The target was a DsrE/DsrF-like family protein from Eubacteriales.

Target sequence: MKVILHVNEKDRWDMAIGNIHNLLKLDPELIIEMLVHGEAIVNLEEKVSKSLGIYDDLEELSKKGVKFAACNNTMQKMKIDKNEMCDFVTVVPAGVMELIKKQNEGYSYVKP

Starting antibody Fv, numbered sequentially along each chain: VH: QITLKESGPTLVKPTQTLTLTCTFSGFSEDPDYLIFSWIRQPPGKALEWLASILYEDYKDYNPSLKSRLTVTKDTSKNQVVLTMTNMDPVDTATYYCARLYRRSLDYWGQGTLVTVSS VL: DIQMTQSPSSLSTSVGDRVTITCRASQDIWKSVAWYQQKPGKAPKLLIYDASKLQSGVASRFSGSGSGTDFTFTISSLQPEDVATYFCQQFWGYIITFGQGTKLEIK

Every structure and binding outcome described here was computed, and none was measured.

The heavy-chain Y33->D + R102->T variant was predicted to bind worse than the starting design, which remained the template. D33 kept the backbone hydrogen bond to target S51 but lost the ring's packing against K47 and V48. T102 still lay against target G53, its main-chain hydrogen bond shifting from S51 to L52. Losing the ring was a plausible cost, though neither edit was tested alone.

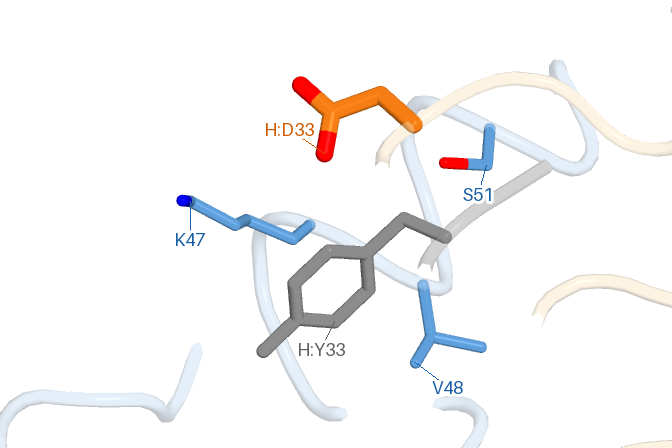
Heavy-chain Y33->D, with the old side chain gray, the new one orange, and target K47, V48 and S51 blue. Throughout, dashed lines are the polar contacts of just the one model drawn; the text follows the consensus of the predictions, so the two can differ.

Carrying heavy-chain E56->L + Y58->I, the binder formed a far stronger predicted interaction and became the template. E56 had no steady partner, whereas L56 reached hydrophobic target M78 and I80. I58 kept target K10 and V42, trading L52 and a hydrogen bond to N43 for packing against E39. Nearby, heavy-chain Y55 engaged target E45 and V48, suggesting that the edits together seated CDR-H2 better.

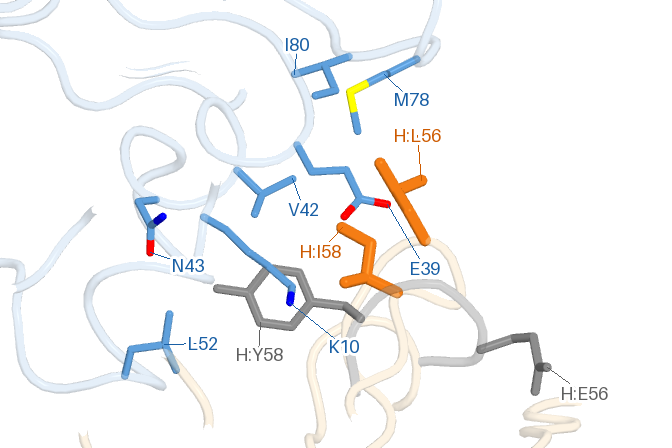
Heavy-chain E56->L + Y58->I with target K10, E39, V42, M78 and I80.

With light-chain Y94->G, the binder was predicted to bind far less readily. The tyrosine had rested against target K10 and L52 and hydrogen-bonded to N43; glycine only grazed D14. Heavy-chain Y55 also lost its bonds to target E45 and E84. Removing the side chain probably left a gap and loosened CDR-L3.

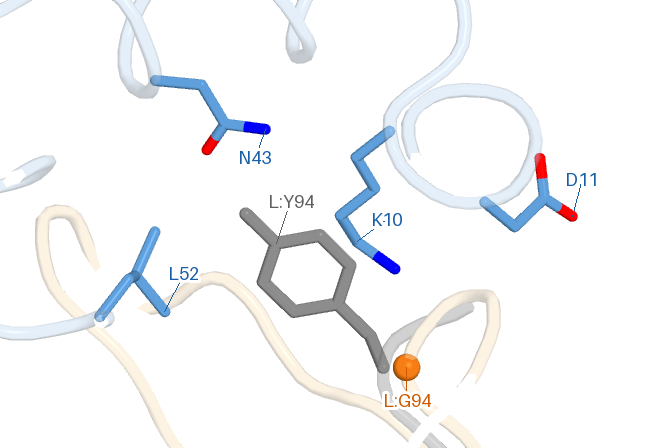
Light-chain Y94->G with target K10, N43 and L52.

Carrying heavy-chain Y101->S, the binder was expected to attach less firmly. The ring had covered target S51, which serine scarcely reached. Gains elsewhere, including a backbone hydrogen bond from heavy-chain Y33 to target S51, apparently could not replace that broad surface.

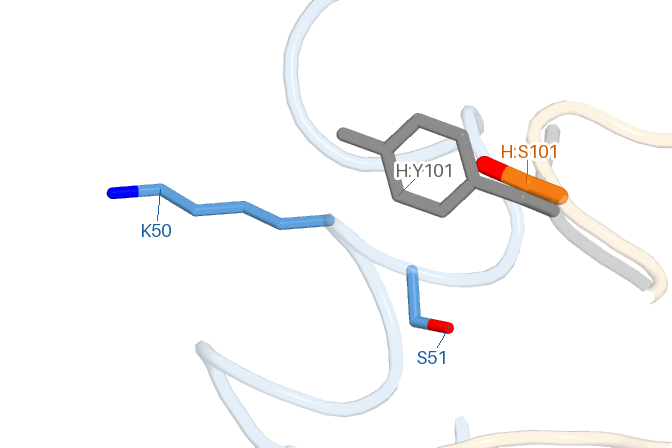
Heavy-chain Y101->S beside target K50 and S51.

The variant with heavy-chain Y101->A + light-chain F91->H + Y94->H fell far below the template in predicted binding. It could not be placed reliably, so its contacts were unknown. The edits replaced the tyrosines lying against target S51, K10 and L52, along with a marginally contacting phenylalanine, and the lost packing may have added up.

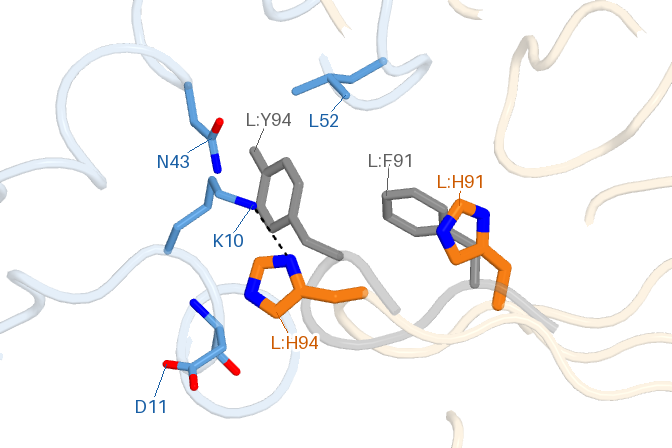
Light-chain F91->H + Y94->H with target K10, N43 and L52.

The heavy-chain L56->I + D60->S + light-chain Y94->D variant was predicted to bind better and became the template. The salt bridge to target K10 passed from heavy-chain D60 to light-chain D94, which gave up the tyrosine's contacts with target L52 and N43. Neither I56 nor S60 held a steady contact, but heavy-chain L54 and Y55 settled against target V48 and V42, respectively, and light-chain W30 met target D57. No single edit could be credited.

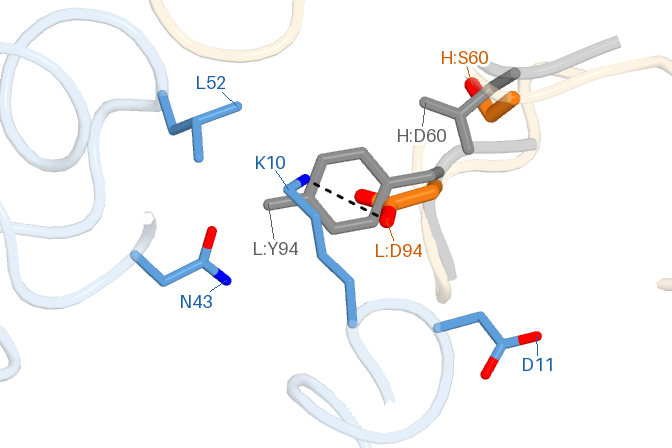
Heavy-chain D60->S + light-chain Y94->D around target K10, N43 and L52.

Carrying heavy-chain I58->F + light-chain S52->T + D94->Y, the binder formed a weaker modelled interaction than the template. F58 retained target K10 and V42 but lost E39. Y94 exchanged the salt bridge for its former contacts with target L52 and N43, while light-chain position 52 had no steady partner before or after. The ring may have fitted heavy-chain position 58 less well than isoleucine.

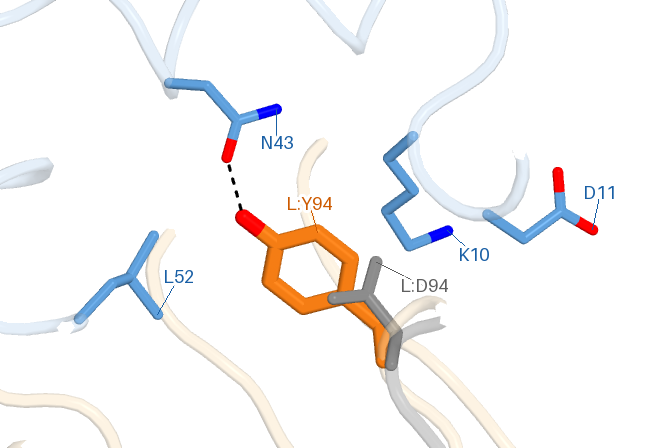
Light-chain D94->Y with target K10, N43 and L52.

With heavy-chain I58->D + S60->D + R102->S, the binder was predicted to bind far less readily. No dependable pose emerged. I58 had lain against target V42 and E39, so aspartate there plausibly sacrificed hydrophobic packing and brought like charges together, though the other edits may have contributed.

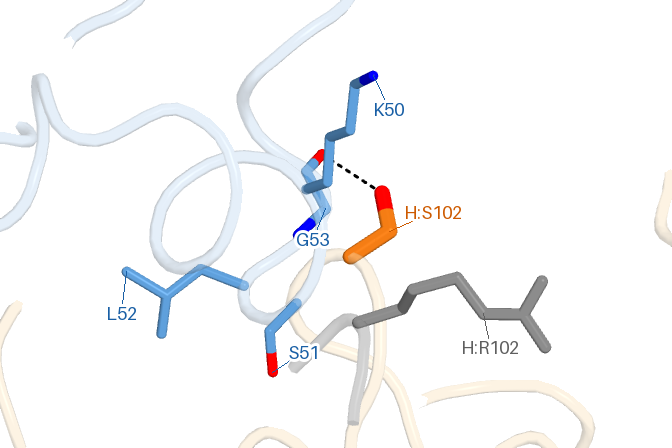
Heavy-chain R102->S beside target S51, L52 and G53.

Carrying heavy-chain I56->L, the binder was expected to attach far less firmly. Leucine regained target M78 and I80, while heavy-chain Y55 replaced L54 against target V48. These contacts did not explain so large a loss. In this background isoleucine was clearly preferred, perhaps through an effect of its branching on loop shape.

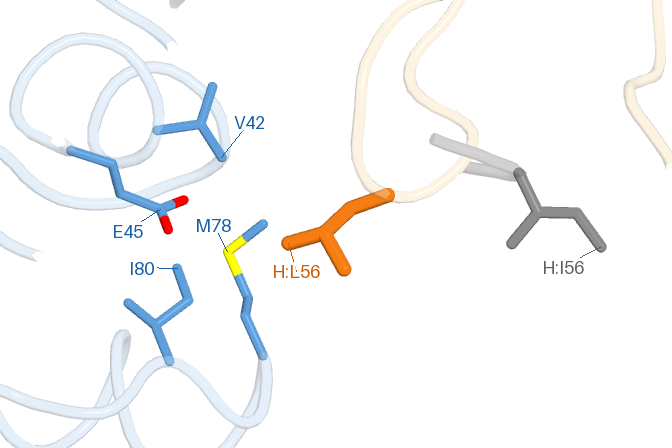
Heavy-chain I56->L near target M78 and I80, with the old binder laid onto the new pose.

The variant with heavy-chain R103->G + light-chain G93->K + D94->R was predicted to underperform the template by a wide margin. Its placement was uncertain. In the template, R103 and D94 had formed salt bridges with target D14 and K10, respectively, and the G93 backbone had bonded to target D14. Removing those charged partners and putting positive side chains near target K10 probably spoiled the electrostatic match.

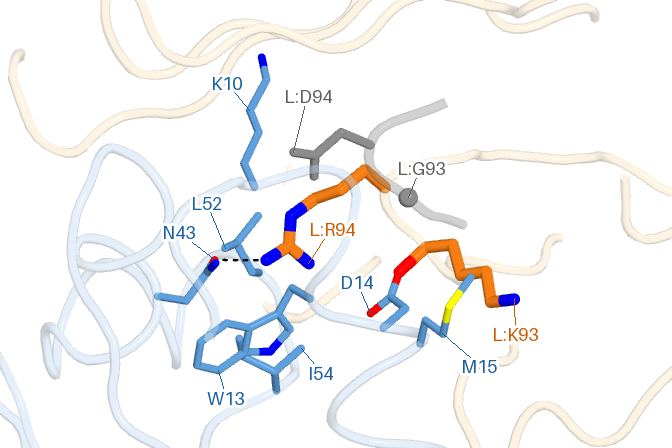
Light-chain G93->K + D94->R with target K10, D14 and N43.

The heavy-chain Y33->W + D57->K + light-chain D94->M variant was predicted to bind far worse. W33 preserved packing against target K47 and V48, and K57 brushed target K10 where the aspartate had brushed E39. M94 met target L52 but left K10 without its salt bridge. Heavy-chain I58 also lost target K10, and heavy-chain Y55 its bond to target E45. The weakened hold on that lysine was a likely contributor.

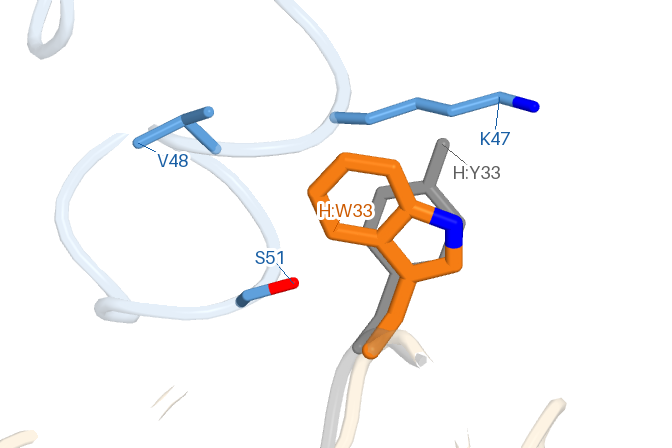
Heavy-chain Y33->W near target K47, V48 and S51, with the old binder laid onto the new pose.

Carrying light-chain D94->Y alone, the binder formed a predicted interaction that about matched that of the template, which kept D94. Tyrosine lost the salt bridge but lay against target K10, N43 and L52 and hydrogen-bonded to N43, while heavy-chain K59 and S60 bonded to target K10. These arrangements seemed interchangeable, which pointed to heavy-chain I58->F as the likelier liability in the earlier combination.

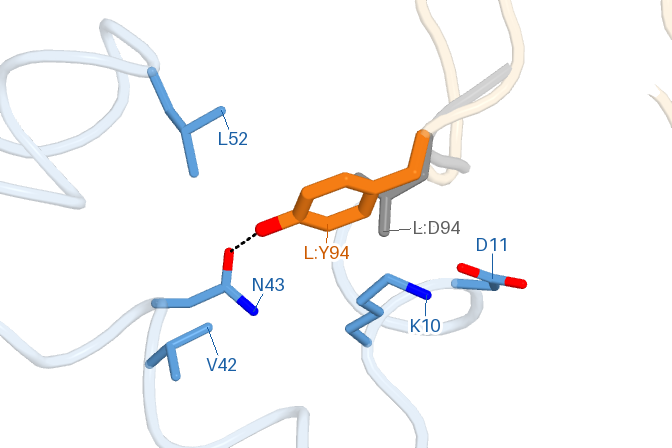
Light-chain D94->Y among target K10, V42, N43 and L52.

With heavy-chain I58->Y + light-chain W92->K, the binder was predicted to bind far less readily. There was no trustworthy pose to inspect. Lysine removed the broad indole that had rested against target D14, and tyrosine restored a ring at heavy-chain position 58. Either could have hurt, and offering target D14 a positive charge did not rescue the pair.

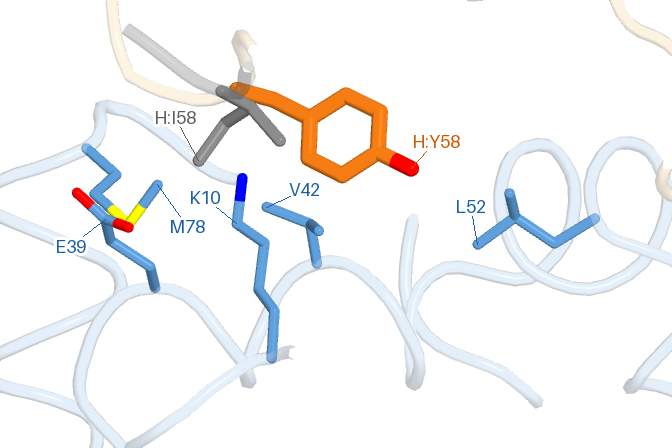
Heavy-chain I58->Y with target K10, E39 and V42.

Carrying light-chain W30->R, the binder was expected to attach more firmly and became the template. Tryptophan had simply leaned on target D57. Arginine formed a salt bridge with it, and both packed against and hydrogen-bonded to target H21. Heavy-chain Y33 also recovered its backbone bond to target S51. A long, positive hydrogen-bond donor appeared to suit this polar patch.

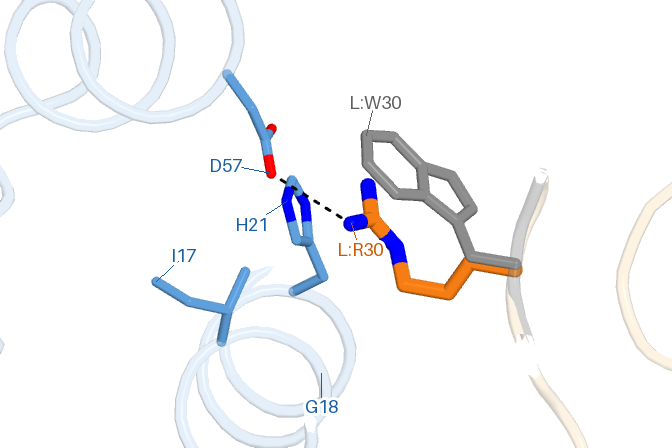
Light-chain W30->R beside target H21 and D57.

The variant with heavy-chain Y33->F + Y101->E + light-chain R30->L underperformed the template in predicted binding. F33 kept target K47 and V48 but lost the backbone bond to S51. E101 only skimmed target K50 and S51, and L30 let go of target H21 and D57. The losses at positions 101 and 30 agreed with the earlier single edits, although their shares could not be separated.

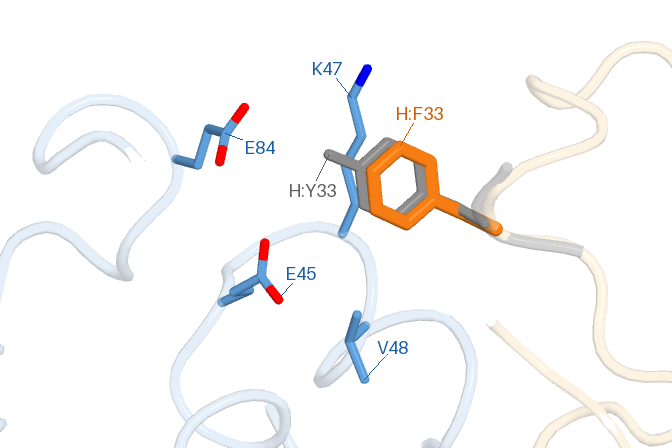
Heavy-chain Y33->F with target E45, K47 and V48.

The heavy-chain Y101->V + light-chain F91->G variant was predicted to bind far worse. Valine made only glancing contact with target S51 and L52, and glycine with D14, although light-chain W92 gained target M15. F91 had hardly touched the target, so any cost of removing it may have come from lost support for the binder's own loops.

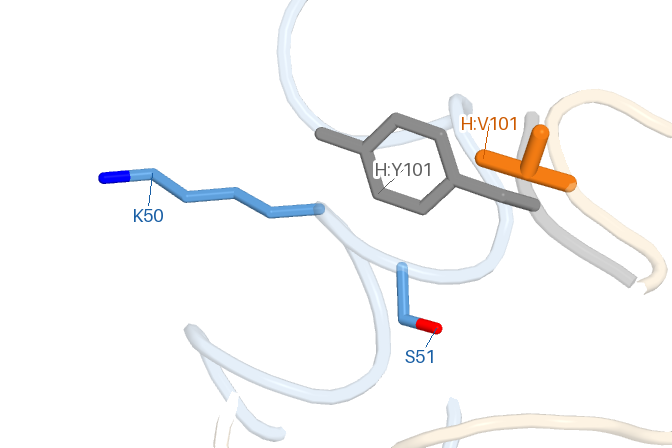
Heavy-chain Y101->V beside target K50 and S51.

Carrying heavy-chain R102->Y + light-chain W92->Y + D94->H, the binder formed a weaker predicted interaction than the template. Y102 preserved the contacts with target S51 and G53, and Y92 kept target D14 while adding M15. H94 made tyrosine-like contacts with target K10, L52 and N43 but no salt bridge, and heavy-chain I58 slipped off target V42. Those losses may have mattered, but the contacts gave no clear cause.

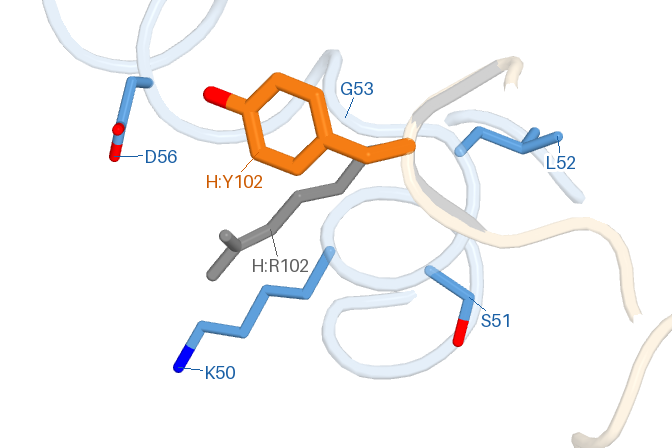
Heavy-chain R102->Y with target S51, L52 and G53.

The best design overall carried heavy-chain E56->I + Y58->I + D60->S + light-chain W30->R + Y94->D. Its interface was modelled with confidence, and it was predicted to bind far better than the start.

Final sequence: VH: QITLKESGPTLVKPTQTLTLTCTFSGFSEDPDYLIFSWIRQPPGKALEWLASILYIDIKSYNPSLKSRLTVTKDTSKNQVVLTMTNMDPVDTATYYCARLYRRSLDYWGQGTLVTVSS VL: DIQMTQSPSSLSTSVGDRVTITCRASQDIRKSVAWYQQKPGKAPKLLIYDASKLQSGVASRFSGSGSGTDFTFTISSLQPEDVATYFCQQFWGDIITFGQGTKLEIK

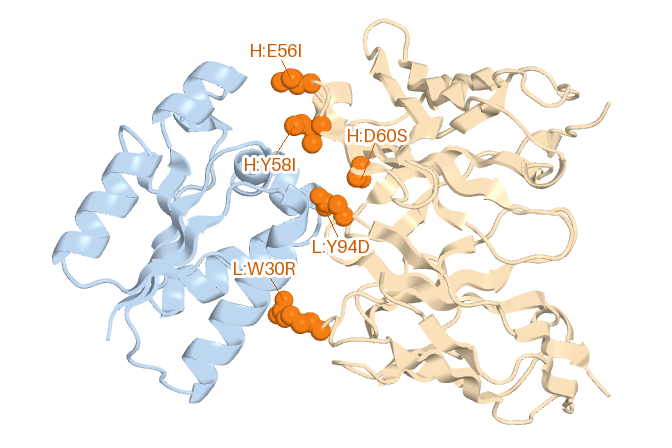
The final complex, with the target pale blue, the binder pale orange and side chains that differ from the start as orange spheres.

The predictions favored complementary charges at separate sites: light-chain R30 at target D57 and H21, heavy-chain R103 at target D14, and light-chain D94 at target K10, where tyrosine served about equally well. They favored a large ring at heavy-chain 101 over target S51 and, on evidence from combined edits, a branched hydrophobic residue at heavy-chain 58 against target K10, E39 and V42. Heavy-chain 56 did better as isoleucine than leucine in the later background, despite touching less.

The best model also kept aromatic heavy-chain Y33 against target K47 and V48, heavy-chain Y55 at target V42 and E45, and light-chain W92 against target D14. Heavy-chain R102 and light-chain G93 supplied backbone bonds to target S51 and D14, respectively. None of these, nor heavy-chain R103, was edited alone, so their individual weights remained uncertain.

The predictions disfavored glycine at light-chain 94 and small side chains at heavy-chain 101. More tentatively, they argued against positive charge near target K10, an acid or a ring at heavy-chain 58, and stripping the aromatic side chains from light-chain 91 and 92.